Engineer: The target is the glycine cleavage system H protein from Sporomusa.

Target sequence: MNSSTWSFPEELLYDTHYQWIKKAGNKVLFGLTPYGLEITGDVLYLSLPSIGTVVDGGGTCGSLEAGKWVGRVYAPVSGKVTNVNEAVLCSPALISRSPYICWFAEIEISQPEELVDLMSAADLRTWLTKDMKANA

Starting minibinder: DDDDEEEYARRLKLVRRMMKEMAKEELPDAPPEDVIRFYNAAMREFRADPEASLEEMRRRMRRLLERLLQ

Backbone model:
Amino acid sequence: MNSSTWSFPEELLYDTHYQWIKKAGNKVLFGLTPYGLEITGDVLYLSLPSIGTVVDGGGTCGSLEAGKWVGRVYAPVSGKVTNVNEAVLCSPALISRSPYICWFAEIEISQPEELVDLMSAADLRTWLTKDMKANA
Amino acid sequence: DDDDEEEYARRLKLVRRMMKEMAKEELPDAPPEDVIRFYNAAMREFRADPEASLEEMRRRMRRLLERLLQ
């Protein structure tokens, strides 16, 4: 299991788009999990929304390109983007090296009830088992 | 006005290139946390004073690097 060992920090929340979410007061930070990176490969280009953008939870708020693969970045909750991580925009390669440090954006939460739809680390492990069986 | 928006976009592109060059030269082995701090602090400096010359922005970024490196 050396090449595929994933860590899922217990203090984070997770969504069904392979993203991690960190709640801090009325805001969240989010980024891509190591599992998500295994699907995408090395990130070559990342597009994120401008500060001030209003986003809908579960909706597309950016894009991610890795060679011939193109994916979407999803807002984990509804709210307003209050910050974007310039480091990952300028140097997307950082994401592969430290995915749990390389946050994408900060959202000021407008619908806190949406947080109940996010998964704990334990929920994520269960979900990944089901997801892998469904796609096999 | 329109000229100000075009000038802002041009300056932003140049500042991003400057940040990337400085990070590559001065932070090649730094922990990711320090690289992130540099980029985001540098961008905050730019947003607070986007009309500063590129020479002034370079000096401000060098000060940020000095604080990060010690």
């Amino acid at each position: 299991m050396n090449s595929s060992t994933w860590s899922f920090p217990e203090e984070l929340l997770y969504d069904t788009h392979y993203q991690w979410i960190k709640k801090a007061g009325n805001k969240v930070l989010f980024g891509l999990t190591p599992y998500g990176l295994e699907i995408t490969g090395d990130v070559l280009y990342l597009s994120l929304p401008s500060i001030g953008t209003v986003v809908d939870g579960g909706g597309t708020c950016g894009s991610l390109e890795a060679g011939k693969w193109v994916g979407r970045v999803y807002a984990p909750v509804s709210g307003k983007v209050t910050n974007v991580n310039e480091a990952v925009l300028c140097s997307p390669a950082l994401i592969s090296r430290s995915p749990y440090i390389c946050w994408f954006a900060e959202i000021e939460i407008s619908q806190p009830e949406e947080l109940v739809d996010l998964m704990s680390a334990a929920d994520l492990r269960t979900w990944l088992t089901k997801d892998m069986k469904a796609n096999a | 006005d329109d000229d100000d928006e075009e000038e802002y976009a041009r300056r932003l592109k140049l500042v991003r290139r400057m940040m990337k060059e400085m990070a590559k030269e001065e932070l090649p082995d730094a922990p990711p946390e320090d690289v992130i701090r540099f980029y985001n602090a540098a961008m905050r400096e730019f947003r607070a004073d986007p009309e500063a010359s590129l020479e002034e922005m370079r000096r401000r970024m060098r000060r940020l690097l000095e604080r990060l490196l010690q």

Analyst: Every structure and change in binding discussed here is predicted rather than measured.

Engineer: With the starting binder as the template, does the V35G, I36E, Y39Q mutant outperform it at binding?

Analyst: No, it is predicted to underperform badly. In the template's helix 2, V35 rests on target L94, and I36 on target A87, I101 and C102. Binder Y39 covers target E86, A87 and C90 and hydrogen-bonds to S91. The mutant has no reliable bound pose. Stripping nonpolar side chains from this largely hydrophobic patch is the likely cause, though the mutations cannot be judged separately.

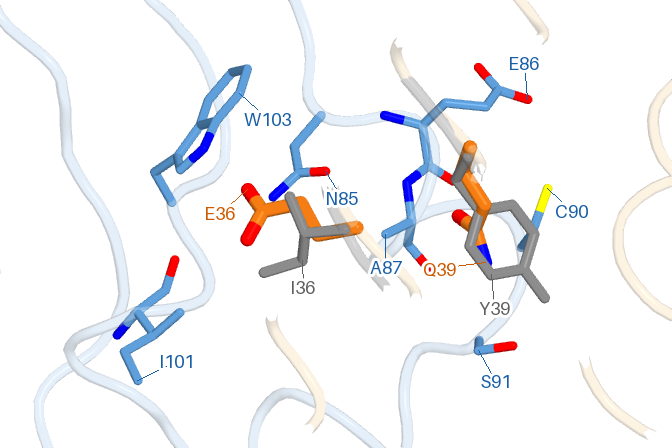
I36E and Y39Q are overlaid on the template's pose, with old side chains gray, new ones orange, and target residues including A87, C90 and I101 blue. These views use one predicted model apiece and draw its polar contacts as dashes; some don't hold up in repeat predictions, and the text doesn't count them.

Engineer: Does M43A raise, lower or preserve binding?

Analyst: It raises predicted binding greatly, and this mutant becomes the template. Alanine keeps the contact that methionine makes from helix 2 to target E86, and binder R47 now reaches target I51. The smaller side chain may let the helix settle closer.

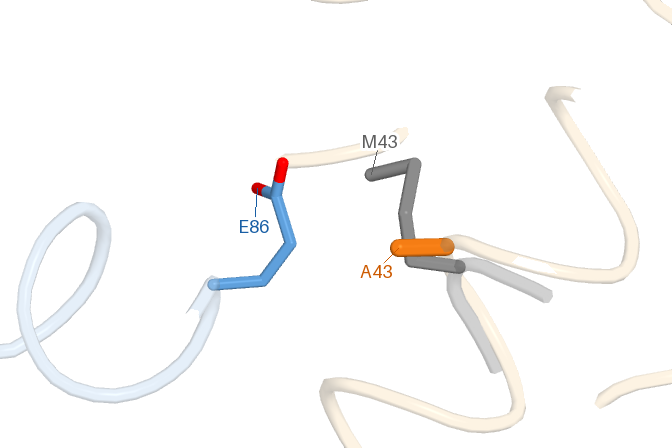
M43A is shown beside target E86.

Engineer: Would the R16L, M19F, A43Y mutant bind less well than the template?

Analyst: Yes, it is expected to bind far less well, and it cannot be placed with confidence. In helix 1, it removes R16, which forms a salt bridge with target E86 and touches C90, and changes M19, which has no consistent contact. It also returns bulk to binder position 43. Either the lost charge or crowding could be responsible.

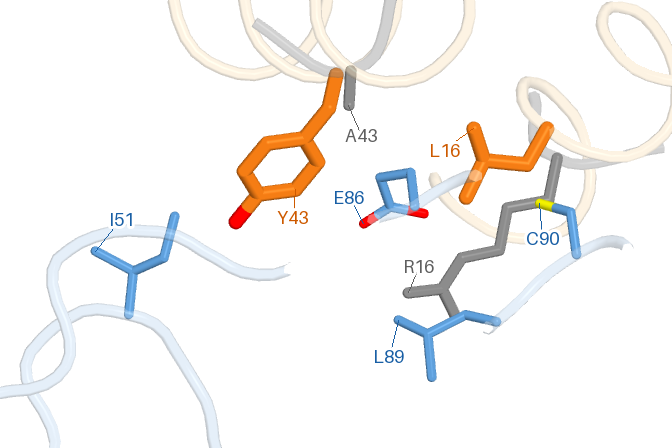
R16L and A43Y are overlaid on the template's pose near target I51, E86, L89 and C90.

Engineer: Does the R16K, M19F, Y39L mutant outperform the template?

Analyst: No, its predicted binding falls far short, with no dependable pose. Lysine keeps the positive charge but may not reach target E86 as arginine does, and leucine lacks the broad ring that lies over target E86, A87 and C90. The share due to any one mutation, including M19F, is unclear.

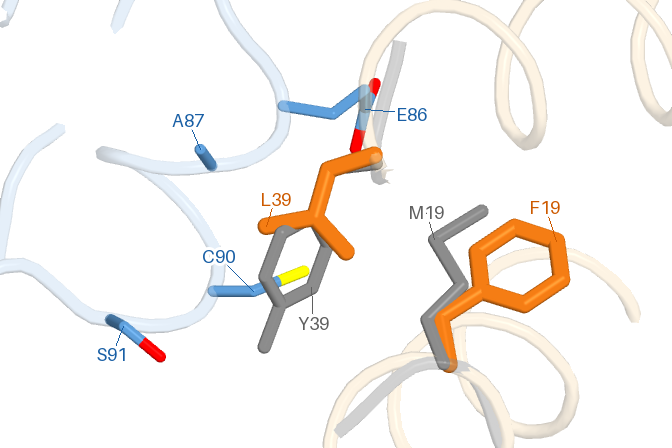
Y39L and M19F are superimposed on the template's pose beside target E86, A87, C90 and S91.

Engineer: What do R16P, K20A and Y39I together do to binding?

Analyst: They lower predicted binding sharply. Binder P16 loses the salt bridge to target E86 and only grazes C90. Binder K20, also in helix 1, rests on target C90, whereas alanine just brushes C90 and S91. Binder I39 keeps target E86 and A87 but loses C90 and the S91 hydrogen bond. The mutations all loosen the packing around target C90, and proline may also distort helix 1.

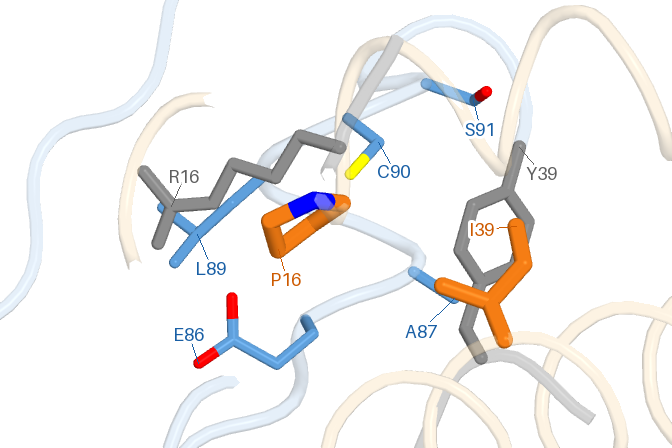
Y39I and R16P are shown with target E86, A87, L89, C90 and S91.

Engineer: Would the R16K, N40G, R47A mutant bind less well than the template?

Analyst: Yes, far less well by prediction, and no trustworthy pose emerges. In helix 2, N40 hydrogen-bonds to target N85 and the E86 backbone and lies against W103. Glycine has no side chain for this and tends to destabilize helices. The mutant also gives up the arginines that meet target E86 and I51, so several losses may add up.

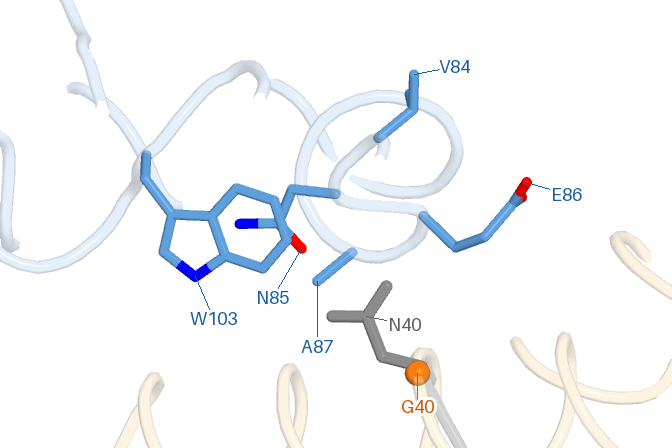
N40G is overlaid on the template's pose near target N85, E86 and W103.

Engineer: Does the P32V mutant outperform the template?

Analyst: Yes, it is predicted to bind better and becomes the new template. Proline at this helix 2 position touches target S98, while valine touches both R97 and S98. Its branched side chain probably covers this edge of the site more fully.

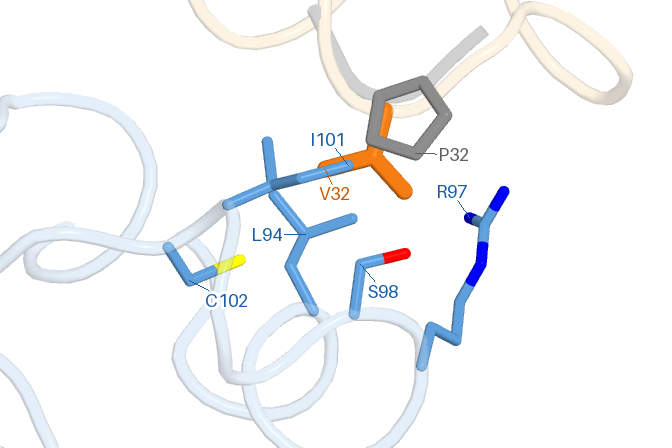
P32V is shown among target L94, R97, S98, I101 and C102.

Engineer: Does D49S raise, lower or preserve binding?

Analyst: It preserves predicted binding and is not carried forward. Neither side chain at this binder loop position makes a lasting target contact. A contact between binder M19 and target E86 drops out at no evident cost.

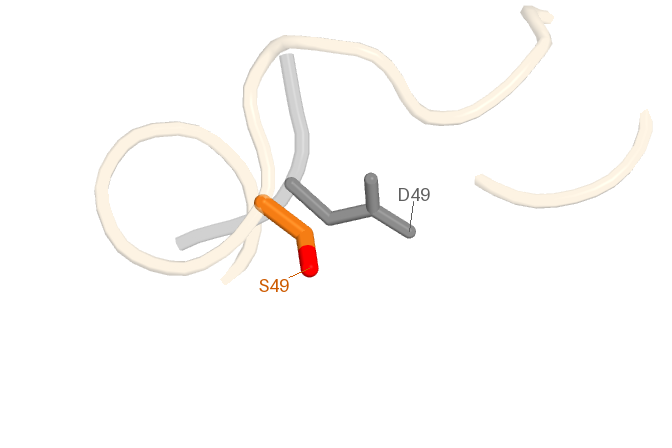
D49S is shown with no target residue close enough to draw.

Engineer: Would the A9E mutant bind less well?

Analyst: No, it is expected to bind about as well, and the template stays. Neither alanine nor glutamate at this helix 1 position engages the target consistently, which probably explains the tolerance.

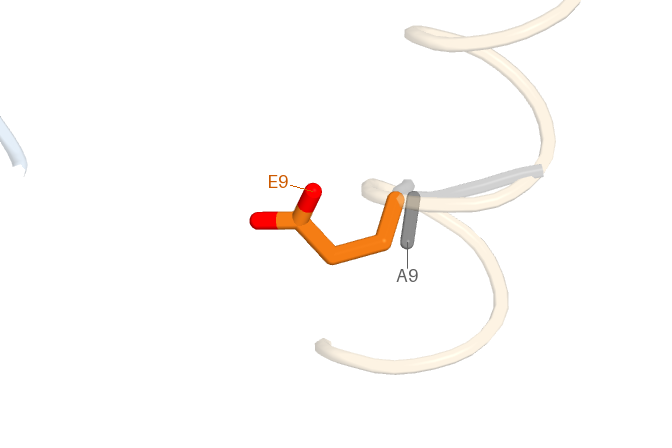
A9E appears without any target residue in range.

Engineer: Does the N40K mutant outperform the template?

Analyst: No, it underperforms in the prediction. The binder loses its hydrogen bonds to target N85 and the E86 backbone, and lysine only skims target N83. Binder I36 also leaves target A87. A new hydrogen bond from binder K20 to the target C90 backbone apparently does not compensate. The short amide, able to both donate and accept hydrogen bonds, seems to fit better than a long, charged side chain.

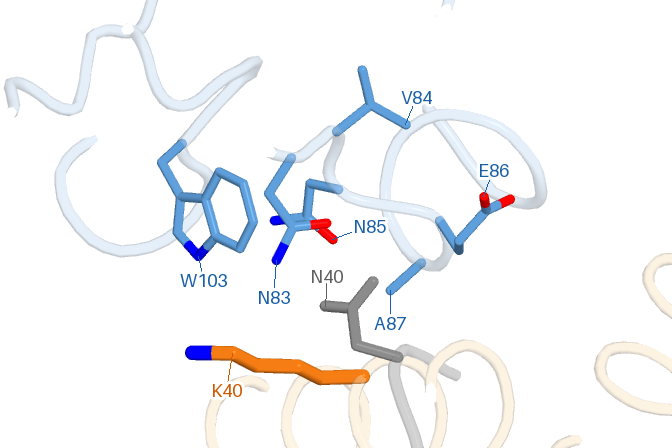
N40K is shown near target N83, N85, E86 and W103.

Engineer: Does Y39L alone raise, lower or preserve binding?

Analyst: It lowers computed binding greatly. Tyrosine spans target E86, A87 and C90, but leucine reaches only A87. Binder M19 and K20 also lose their respective contacts with target E86 and C90, suggesting that the ring helps seat helix 1 too.

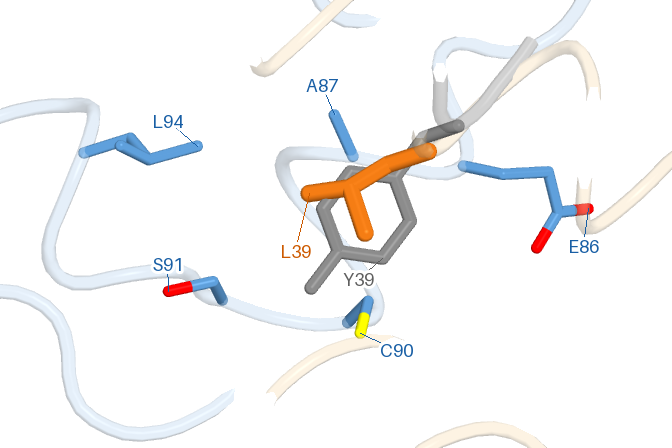
Y39L is shown against target E86, A87, C90, S91 and L94.

Engineer: Would the A43E mutant bind less well than the template?

Analyst: Yes, its predicted binding is far weaker, with no reliable pose. Binder A43 sits against target E86, so glutamate would bring both bulk and a like charge to that spot. Together with the gain from replacing methionine, this points to a preference for a small, uncharged residue.

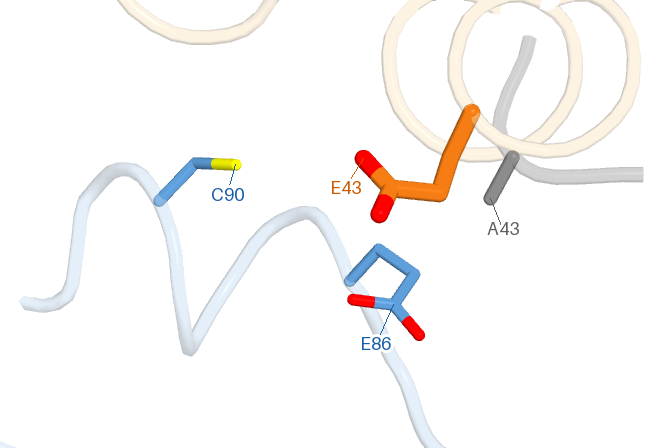
A43E is shown beside target E86 and C90.

Engineer: Does the R16I mutant outperform the template?

Analyst: No, it is predicted to do much worse. Isoleucine still touches target C90 but cannot form the salt bridge to E86. Binder M19 also loses target E86, and binder R47 loses target I51. Nonpolar contact alone seems a poor substitute for the charge pair.

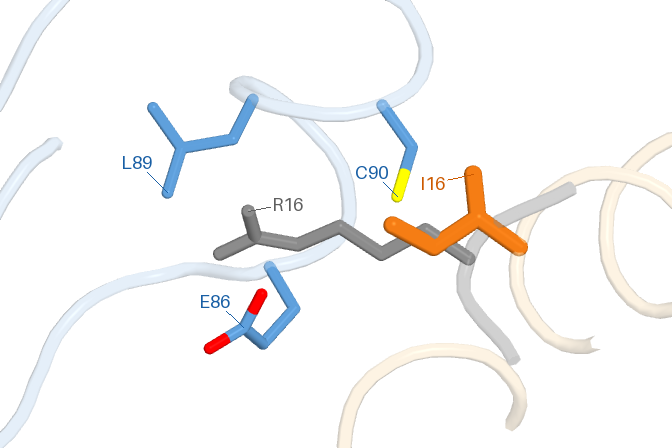
R16I is shown with target E86, L89 and C90.

Engineer: Do K24D, E33A and I36V together raise, lower or preserve binding?

Analyst: They raise predicted binding, and all three enter the template. Position 24 in helix 1 has no regular target contact before or after. In helix 2, A33 keeps glutamate's contact with target I101, while V36 keeps target A87 but gives up I101 and C102. Binder V32 gains target L94, and binder M19 loses target E86. Smaller side chains may let helix 2 sit more snugly, but the contacts neither clearly explain the gain nor single out a mutation.

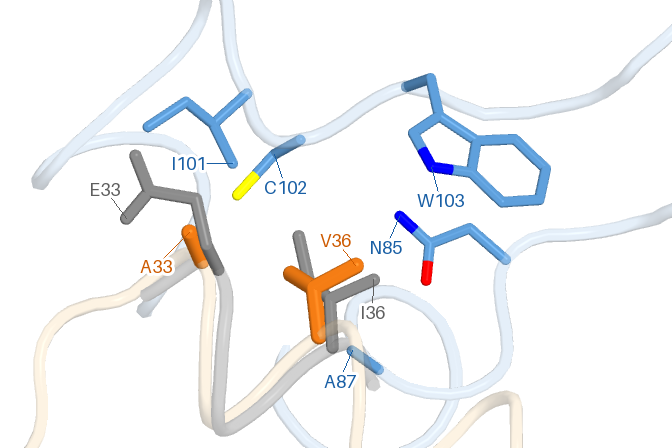
I36V and E33A are shown near target A87, I101 and C102.

Engineer: Would the L12Y, R16N, V32W mutant bind less well than the template?

Analyst: Yes, it is expected to bind far less well, and its placement is uncertain. L12 in helix 1 only grazes target E86, but R16N removes the salt bridge to that residue. Tryptophan may also be too large where binder V32 meets target L94, R97 and S98. These effects cannot be separated.

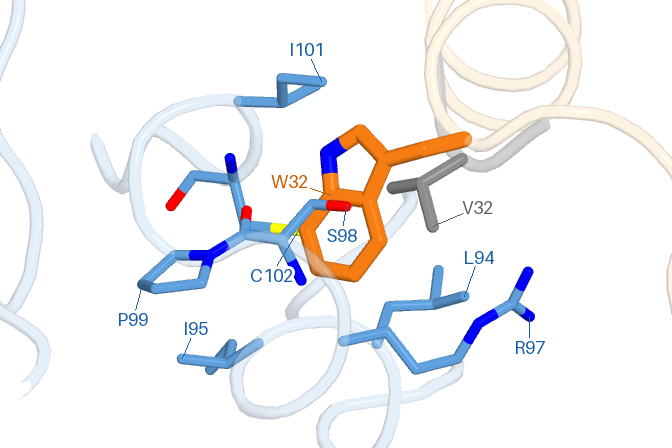
V32W is overlaid on the template's pose near target L94, R97, S98 and I101.

Engineer: Does the A9E, S53P, M61I mutant outperform the template?

Analyst: No, they are predicted to perform alike, so the template stays. Binder E9 picks up only a glancing contact with target S50. Binder positions 53, in a loop, and 61, in helix 3, have no stable target contact before or after.

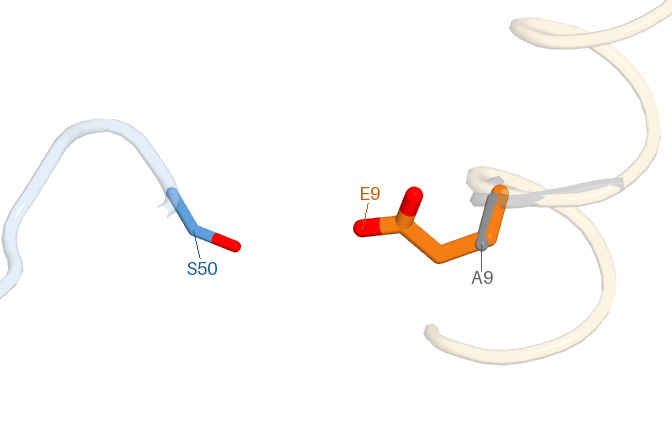
A9E is shown beside target S50.

Engineer: What does Y39L do to binding in the current template?

Analyst: It again lowers predicted binding sharply. Leucine holds target A87 and C90 this time but loses E86. Binder R16 gains target L89, binder M19 gains target C90, and binder R47 trades target I51 for a salt bridge with E86. The rearranged contacts apparently cannot replace the tyrosine.

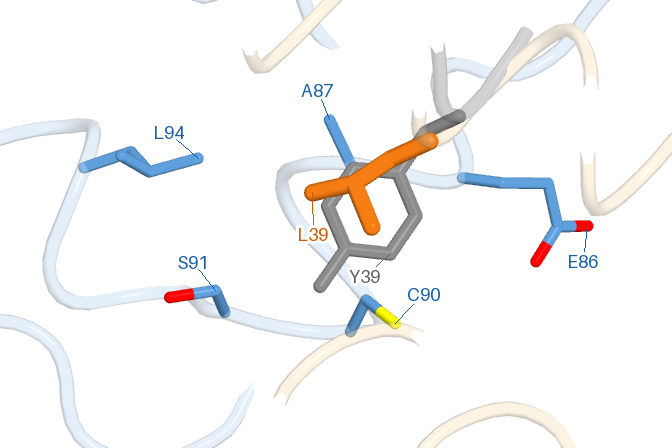
Y39L is shown with target E86, A87, C90, S91 and L94.

Engineer: Would the L14I mutant bind less well?

Analyst: No, about as well by prediction, and it is not kept. This is a conservative swap in helix 1, where neither side chain makes a persistent target contact.

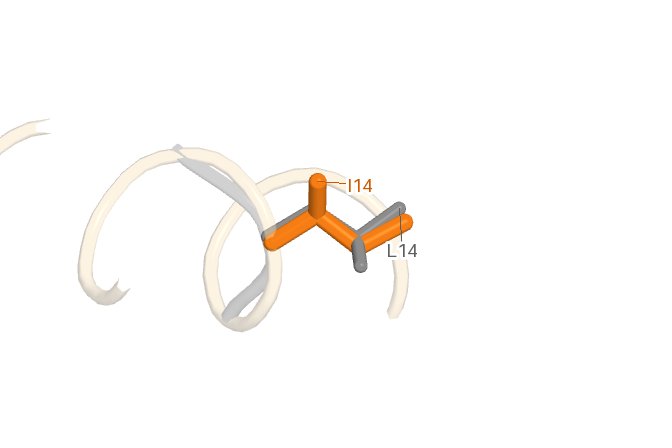
L14I is shown with no target residue near enough to include.

Engineer: Which design comes out best overall?

Analyst: The template carrying K24D, P32V, E33A, I36V and M43A. It is predicted to bind far better than the starting design, and its interface is modelled with confidence.

Final sequence: DDDDEEEYARRLKLVRRMMKEMADEELPDAPVADVVRFYNAAAREFRADPEASLEEMRRRMRRLLERLLQ

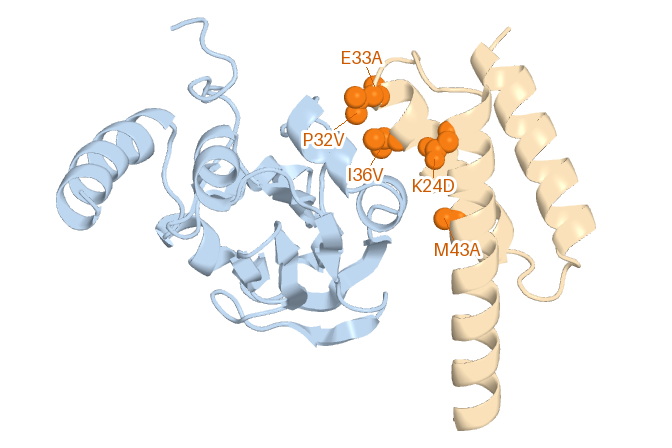
The final complex shows the target in pale blue, the binder in pale orange, and side chains that differ from the start as orange spheres.

Engineer: What does this target want from a binder?

Analyst: The predictions favor an interface carried by helix 2, supported by helix 1 and centered on target E86. On the binder, that means arginine at 16 for the salt bridge, tyrosine at 39 to cover target E86, A87 and C90, and asparagine at 40 to hydrogen-bond to target N85 and the E86 backbone. Binder position 43 does best with a small alanine, and 32 with a compact, nonpolar valine against target L94, R97 and S98.

Binder A33, V35 and V36 continue the nonpolar face over target I101, L94 and A87, and binder K20 and R47 rest on target C90 and I51, though none of these is tested alone. The predictions disfavor bulk or negative charge at binder position 43, replacing the ring at 39 with an aliphatic side chain, losing the charge at 16, and putting lysine at 40. The mutations tried at binder positions 9, 14, 49, 53 and 61 leave predicted binding about the same.